Side-chain edits in a nanobody designed against a putative Se/S carrier protein-like domain

The target is a putative Se/S carrier protein-like domain-containing protein from Bacillota.

Target sequence: MHIHMSIILVLSSVTYALKSQELLKKNNIYASLTRSPAVKAVKGCGYGLLIPASQEMRAIQILQNAGVNIIGIIS

Starting nanobody, numbered sequentially along the chain: EVQLVESGGGLVQPGRSLTLSCAASGFTIGIRSMGWYRQAPGKQRELVAAILRDVTSYADSVKGRFTISRDNAKNSIYLQMNSLRPEDTALYYCAALHYRGRITFYWGQGTQVTVSS

The two are predicted to dock like this:
């Protein structure tokens, strides 16, 4: 069951997560912040951005082009 | 040693179809995020279609005309392009996301698609 399908992009801090969320919103990609146990397992102080799986490649390209370091992906 | 090799490009008339193939070597594509990008002269490279596990997505300009698919047995992805238009003319690249400590895009060399009367 993988249907609606979201992924989580893990960022190193809440500051990067908020910056990324705003940048994605400007590109019509709507992300939710999360601190689930899976995010903490990647980095204890990290924050996740929950996005539709269908937007993964667009989102990663947008963030990397803006110099944002994505430290993990949970899918 | 990681390679993505595109094939299937060519010169076609408007309204015709082409199938692009991308064969991966040096890694197993599995359920990995992969996609097709295109770049027309003087334009930025744009995402055309992507697949992650069973989830697909398409640029608005190609929805209903293009279909991405994955064949794990052949370690390949495909782009079926129907109802081709002159504005689809571009160099088409296969891309794969690789996750190992960091996220890296692997790119193929591209295959040219030209749609002209």
């Amino acid at each position: 069951m993988h249907i609606h399908m979201s992924i989580i992009l893990v960022l190193s801090s809440v500051t990067y997560a908020l910056k990324s969320q705003e940048l994605l919103k400007k590109n019509n990609i709507y992300a939710s912040l999360t601190r689930s146990p899976a995010v903490k397992a990647v980095k204890g102080c990290g924050y996740g951005l929950l996005i539709p799986a269908s937007q993964e490649m667009r989102a990663i390209q947008i963030l990397q082009n803006a110099g944002v370091n994505i430290i993990g992906i949970i899918s | 040693e990681v390679q993505l090799v595109e094939s299937g490009g060519g010169l076609v008339q408007p309204g015709r179809s082409l199938t692009l193939s991308c064969a991966a070597s040096g890694f197993t594509i599995g359920i990995r995020s992969m996609g097709w990008y295109r770049q027309a002269p003087g334009k930025q490279r744009e995402l055309v279609a992507a697949i992650l596990r069973d989830v697909t997505s398409y640029a608005d300009s190609v929805k209903g005309r293009f279909t991405i698919s994955r064949d794990n047995a052949k370690n390949s992805i495909y782009l079926q392009m129907n109802s081709l238009r002159p504005e689809d003319t571009a160099l088409y690249y296969c891309a794969a996301l690789h996750y190992r400590g960091r996220i890296t895009f692997y790119w193929g060399q591209g295959t040219q698609v030209t749609v002209s009367s």

All structures and binding effects here are model predictions, so experiments might show something different.

The first trial changes Phe105 to Trp in the binder's CDR3, where the phenyl ring rests against Met57, Ile60 and Gln61 of a target helix. Predicted affinity rises, and the edit is kept. Tryptophan preserves those contacts and adds a hydrogen bond to target Gln64, which gives up its bond to the backbone of binder Ile103. Binder Tyr99 also reaches target Gly72. The indole probably suits this spot because it combines a broad nonpolar face with a hydrogen bond donor.

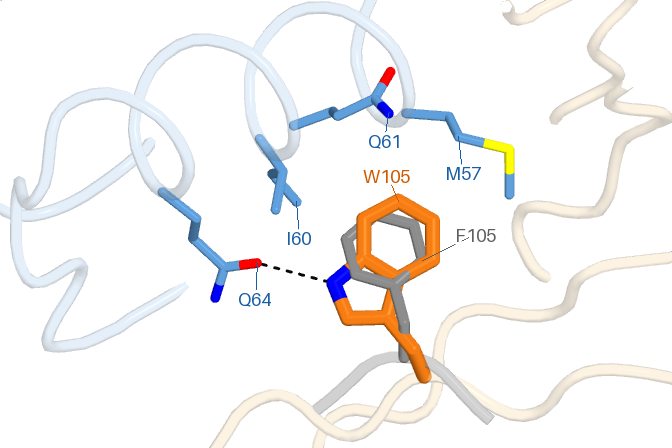
Phe105 to Trp, with the old side chain in gray, the new one in orange, and target Met57, Ile60, Gln61 and Gln64 in blue. Throughout, dashed lines are the polar contacts of just the one model drawn; some don't hold up in repeat predictions, and the text doesn't count them.

The second trial changes Leu52 to His in CDR2, where leucine touches target Ala53 and Glu56. Predicted affinity is essentially unchanged, and leucine stays. Histidine still meets Ala53 and hydrogen bonds to Glu56, while binder Ala50 loses contact with target Met57. The polar gain may simply offset the lost packing.

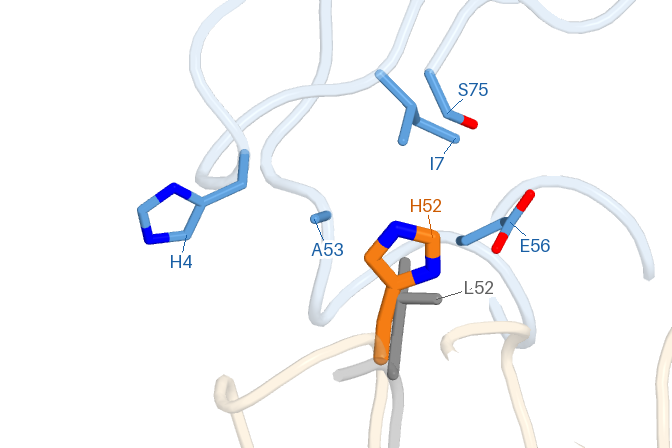
Leu52 to His, with target Ile7, Ala53 and Glu56.

In the third trial, Ser57 to Asp replaces a CDR2 residue that lies against target Ser54 and hydrogen bonds to its backbone. The edit is expected to enhance affinity and is carried forward. Aspartate trades that bond for a salt bridge with target Arg58, which also bonds to the backbone of binder Tyr58, and binder Val55 gains contact with target Ala53. Charge pairing is the likely benefit.

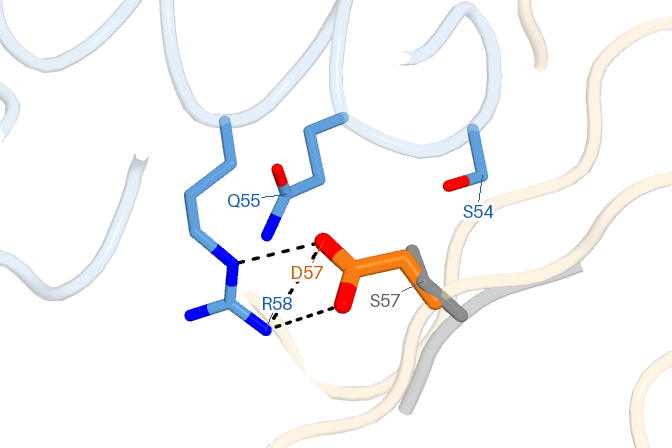
Ser57 to Asp, with target Ser54, Gln55 and Arg58.

The fourth trial changes Leu97 to Tyr in CDR3, where leucine sits on target Met57 and Ile60. Predicted affinity falls, so leucine is retained. Tyrosine keeps both contacts and hydrogen bonds to target Glu56, but binder Ser33 loses its hold on Glu56 and Met57. Although other CDR3 residues gain contacts, the larger ring appears to crowd out a useful neighbor.

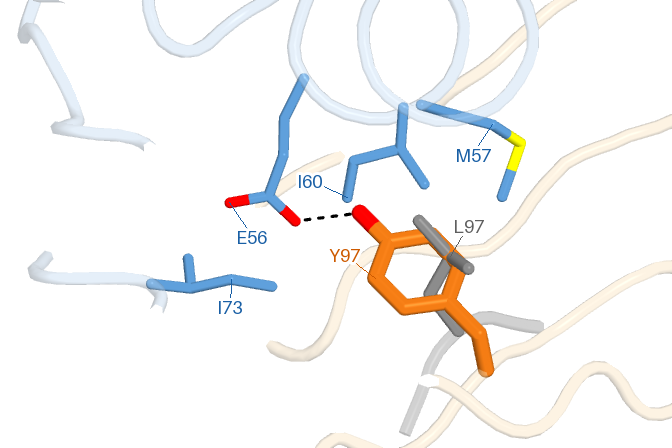
Leu97 to Tyr, with target Glu56, Met57 and Ile60.

The fifth trial returns Trp105 to Phe, replacing the indole that covers target Met57, Ile60 and Gln61 and bonds to Gln64. This is expected to hurt, and tryptophan stays. Phenylalanine keeps the packing, but Gln64 reverts to the backbone of binder Ile103, and binder Tyr99 leaves target Gly72. The reversal mirrors the first trial, suggesting that the indole is the better partner for Gln64.

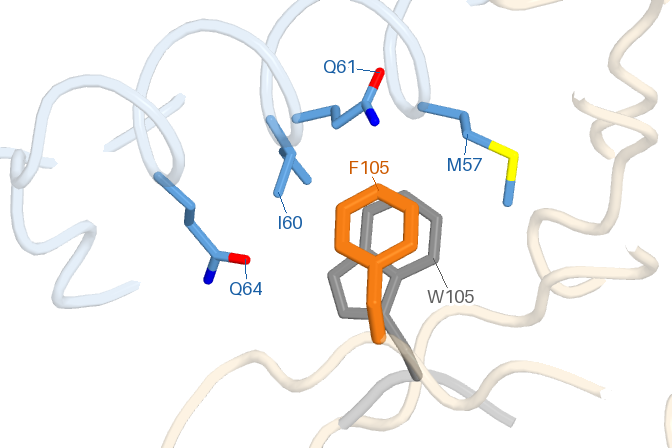
Trp105 to Phe, with target Met57, Ile60, Gln61 and Gln64.

The sixth trial combines Gly35 to Arg, Tyr99 to Phe and Trp105 to Pro. The CDR1 glycine only grazes target Met57, the tyrosine lies on target Gly72 and Ile73, and the tryptophan covers the helix. Predicted affinity decreases sharply, and the set is dropped. The variant cannot be placed reliably on the target, so contacts offer no explanation. Losing the indole or forcing arginine into a small space could each be costly, but neither is tested alone.

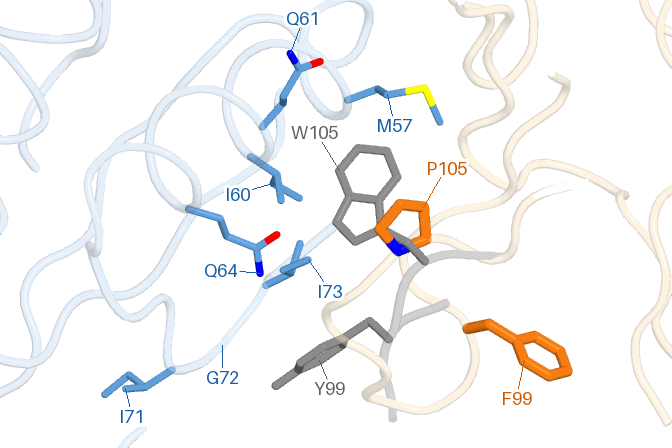
Trp105 to Pro and Tyr99 to Phe, overlaid on the earlier design's pose, with target Met57, Ile60, Gln64, Gly72 and Ile73.

In the seventh trial, Leu52 to Glu alters the side chain touching target Ala53 and Glu56. The edit is predicted to diminish binding and is discarded. Glutamate reaches the same residues but brings its negative charge close to Glu56, and binder Ser33 loses its contacts with target Glu56 and Met57. Since histidine is tolerated here, repulsion is a likelier cause than polarity itself.

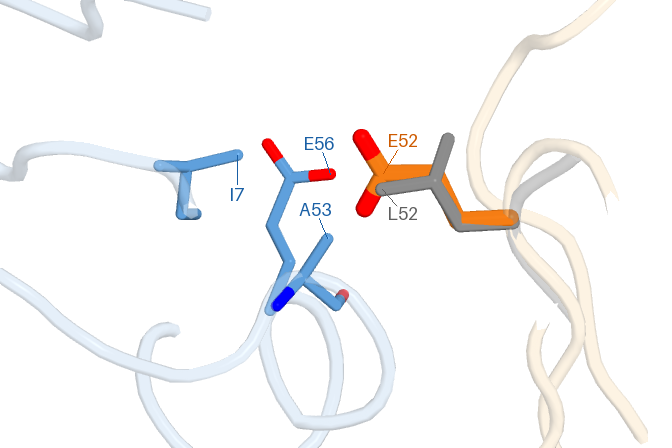
Leu52 to Glu, with target Ile7, Ala53 and Glu56.

The eighth trial joins Ala50 to Phe, Val55 to Ser and Tyr99 to Met. On the target, the alanine touches Met57, the valine Ile3, Ala53 and Ser54, and the tyrosine Gly72 and Ile73. Together the edits are expected to reduce affinity greatly, and none is kept. Phenylalanine spreads across target Ala53, Ser54, Glu56 and Met57, serine retains only Ser54, and methionine shifts to Ile71 and Gly72. Binder Ser33 and Tyr37 both lose target Met57, which suggests crowding by the new ring, though the blame cannot be assigned to one edit.

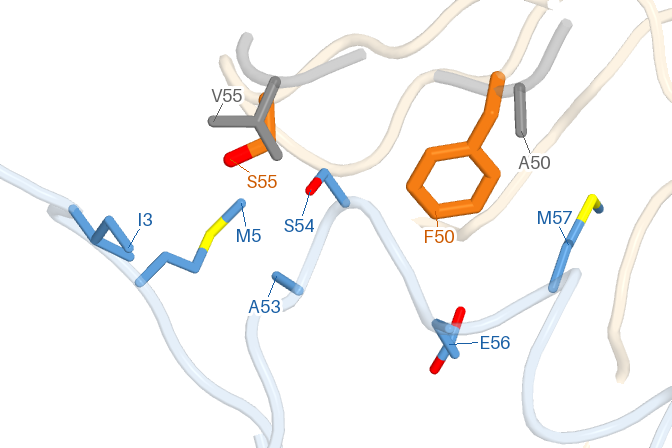
Val55 to Ser and Ala50 to Phe, with target Ile3, Ala53, Ser54, Glu56 and Met57.

The ninth trial changes Tyr99 to Val, where the ring lies along Gly72 and Ile73 of a target strand. Predicted affinity holds steady, and tyrosine remains. Valine reaches only Ile73, and binder Val55 slips off target Ala53. The aromatic ring apparently contributes little that a smaller nonpolar group cannot supply.

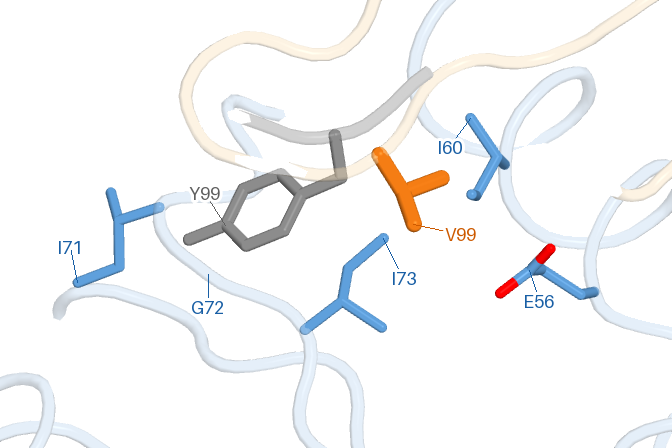
Tyr99 to Val, with target Ile71, Gly72 and Ile73.

In the tenth trial, Ser33 to Asn replaces a CDR1 residue that hydrogen bonds to target Glu56 and touches Met57. The edit is expected to make little difference and is not adopted. Asparagine reproduces both interactions, although binder Val55 again loses target Ala53. Either small hydrogen bond donor seems adequate.

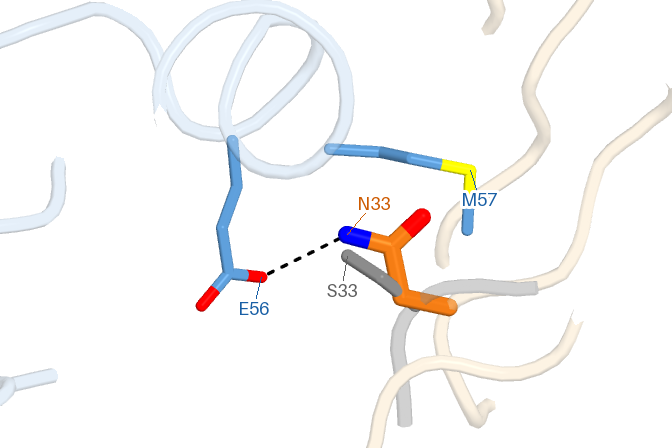
Ser33 to Asn, with target Glu56 and Met57.

The eleventh trial changes Asp57 to Gln, where aspartate touches target Ser54 and pairs with Arg58. Predicted affinity falls steeply, so aspartate stays. Glutamine keeps Ser54 and hydrogen bonds to target Gln55, but the salt bridge disappears, along with the backbone bond from binder Tyr58 and some packing by binder Ser33 and Val55. The missing charge probably matters most, and the longer side chain may also unsettle its neighbors.

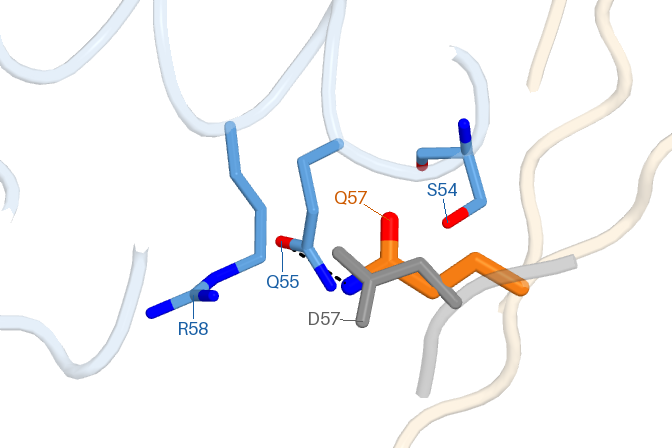
Asp57 to Gln, with target Ser54, Gln55 and Arg58.

In the twelfth trial, Ala50 to Ile enlarges the CDR2 side chain resting on target Met57. This is expected to hurt considerably, and alanine is retained. Isoleucine also reaches target Ser54, and binder Asp57 gains a bond to target Gln55, but binder Tyr37 and Val55 lose target Met57 and Ala53, respectively. As with phenylalanine in the eighth trial, extra bulk here may wedge the surfaces apart.

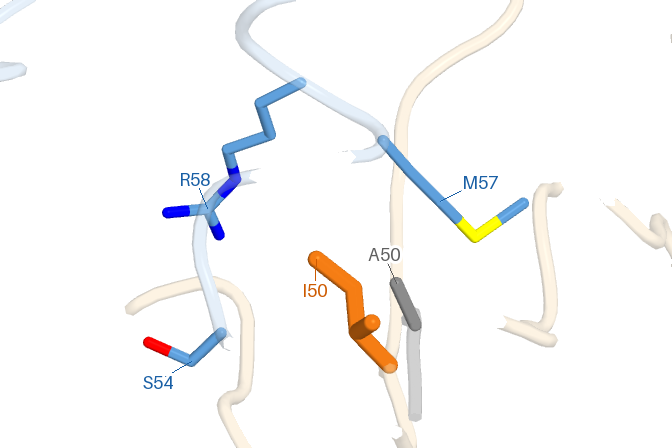
Ala50 to Ile, with target Ser54, Met57 and Arg58.

The thirteenth trial combines Leu52 to Tyr, Val55 to Ala and Tyr58 to Leu, all in CDR2. On the target, the leucine touches Ala53 and Glu56, the valine meets Ile3, Ala53 and Ser54, and the tyrosine's backbone bonds to Arg58. Predicted affinity increases, making this the best design so far. Tyr52 keeps the leucine's contacts and extends to target Ile7, while Ala55 retains only Ser54 and Leu58 scarcely meets Arg58. Binder Ser33 adds a backbone hydrogen bond to target Glu56. That bond and the ring's longer reach plausibly outweigh the losses, but no single edit can be credited.

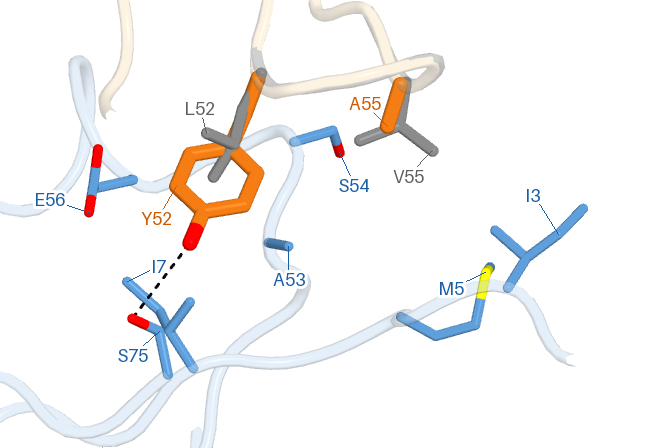
Leu52 to Tyr and Val55 to Ala, with target Ile3, Ile7, Ala53, Ser54 and Glu56.

The fourteenth trial changes Leu97 to Lys, where leucine now touches target Glu56, Met57 and Ile60. The edit is predicted to diminish binding severely and is dropped. Lysine forms a salt bridge with Glu56 but leaves Met57. Binder Arg32 loses its own salt bridge to Glu56 and its hydrogen bond to target Ser75, and binder Ser33 loses its backbone bond. The new charge pair seems only to displace an existing one, at the cost of nonpolar packing.

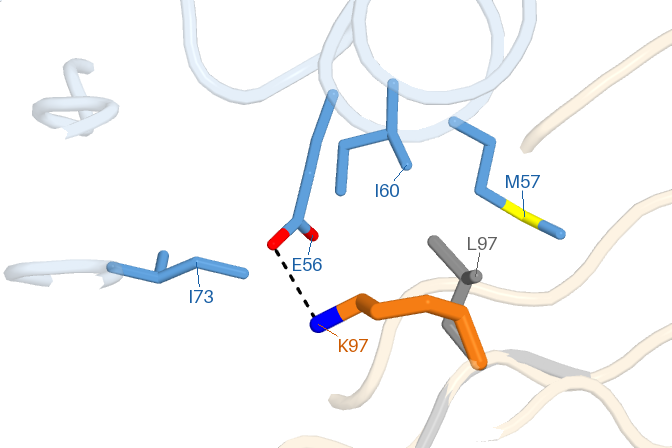
Leu97 to Lys, with target Glu56, Met57 and Ile60.

The fifteenth trial applies Trp105 to Phe to the best design so far, in which the indole still covers the target helix and bonds to Gln64. Predicted affinity decreases, and tryptophan is kept. Phenylalanine touches only target Met57 and Ile60, and binder Arg32 and Ser33 lose the same bonds as in the previous trial. The indole's size and donor group thus appear useful with either version of CDR2.

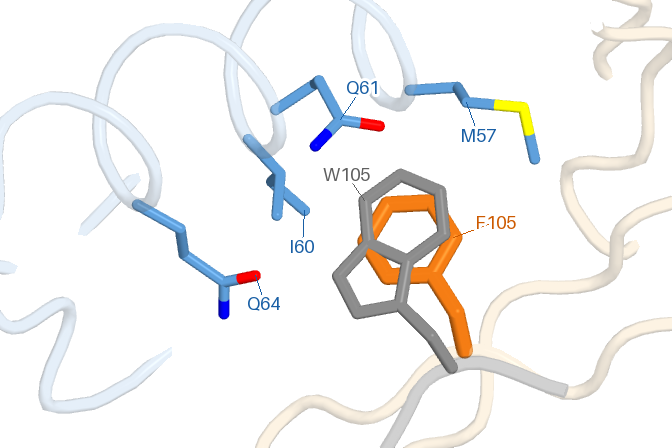
Trp105 to Phe, with target Met57, Ile60, Gln61 and Gln64.

In the sixteenth trial, Ile103 to His replaces a CDR3 side chain nestled among target Ile60, Ile70 and Ile73. The edit is expected to reduce affinity, so isoleucine stays. Histidine keeps these neighbors and hydrogen bonds to target Glu56, and binder Tyr99 bonds to the backbone of target Gly72, yet binder Arg32 and Ser33 suffer the same losses again. A polar ring probably fits this hydrophobic cluster poorly and competes for Glu56.

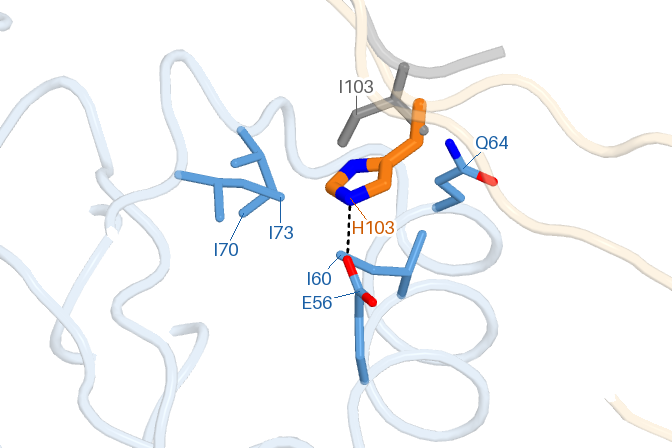
Ile103 to His, with target Glu56, Ile60, Ile70 and Ile73.

The seventeenth trial changes Met34 to Trp at a CDR1 position that only brushes target Met57. Predicted affinity is about the same, and methionine remains. Tryptophan makes equally little contact, which probably explains the tolerance. Elsewhere, binder Arg32 and Tyr99 gain interactions with target Ile73, while binder Tyr52 loses target Glu56.

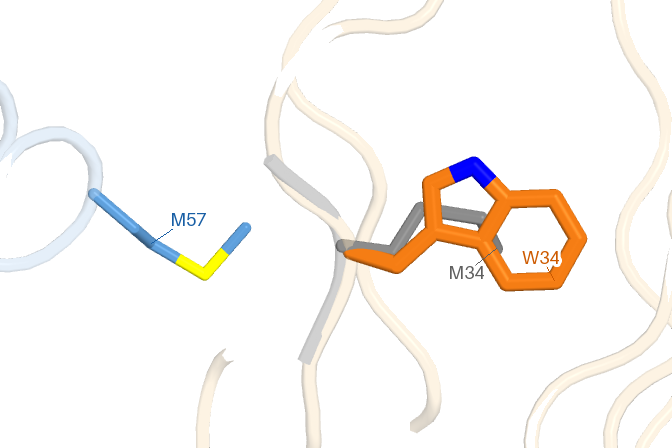
Met34 to Trp, with target Met57.

The best design overall is that of the thirteenth trial, carrying Leu52 to Tyr, Val55 to Ala, Ser57 to Asp, Tyr58 to Leu and Phe105 to Trp. Its predicted affinity is far above that of the starting nanobody, and its interface is modelled with confidence.

Final sequence: EVQLVESGGGLVQPGRSLTLSCAASGFTIGIRSMGWYRQAPGKQRELVAAIYRDATDLADSVKGRFTISRDNAKNSIYLQMNSLRPEDTALYYCAALHYRGRITWYWGQGTQVTVSS

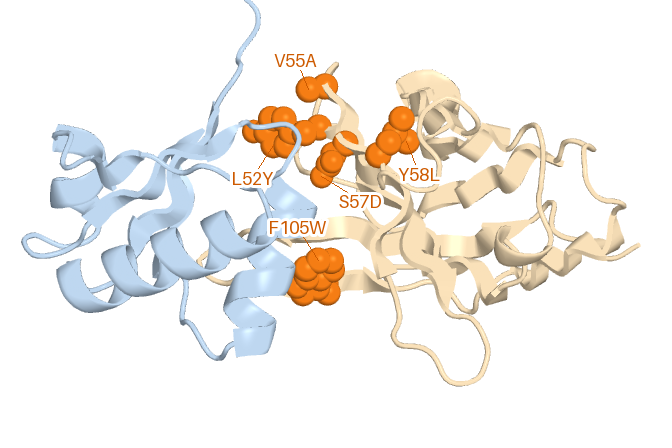
The final complex, with the target in pale blue, the binder in pale orange, and side chains that differ from the start as orange spheres.

The predictions favor a binder that covers target Met57 and Ile60 with nonpolar side chains and satisfies the polar residues around them. On the binder, this means tryptophan at 105 to span the helix and bond to target Gln64, aliphatic residues at 97 and 103, and aspartate at 57 to pair with target Arg58. Framework Tyr37 and Leu47 also contact the helix, though neither is varied. Target Glu56 appears well served by binder Arg32 and a small donor at 33. Tyrosine at binder position 52 is favored in company with Ala55 and Leu58, while positions 34 and 99 tolerate the single edits tried. The predictions argue against bulk at binder position 50, a negative charge at 52, loss of the charge at 57, a smaller ring at 105, and polar groups at 97 or 103 that reach target Glu56 at the expense of its existing partners.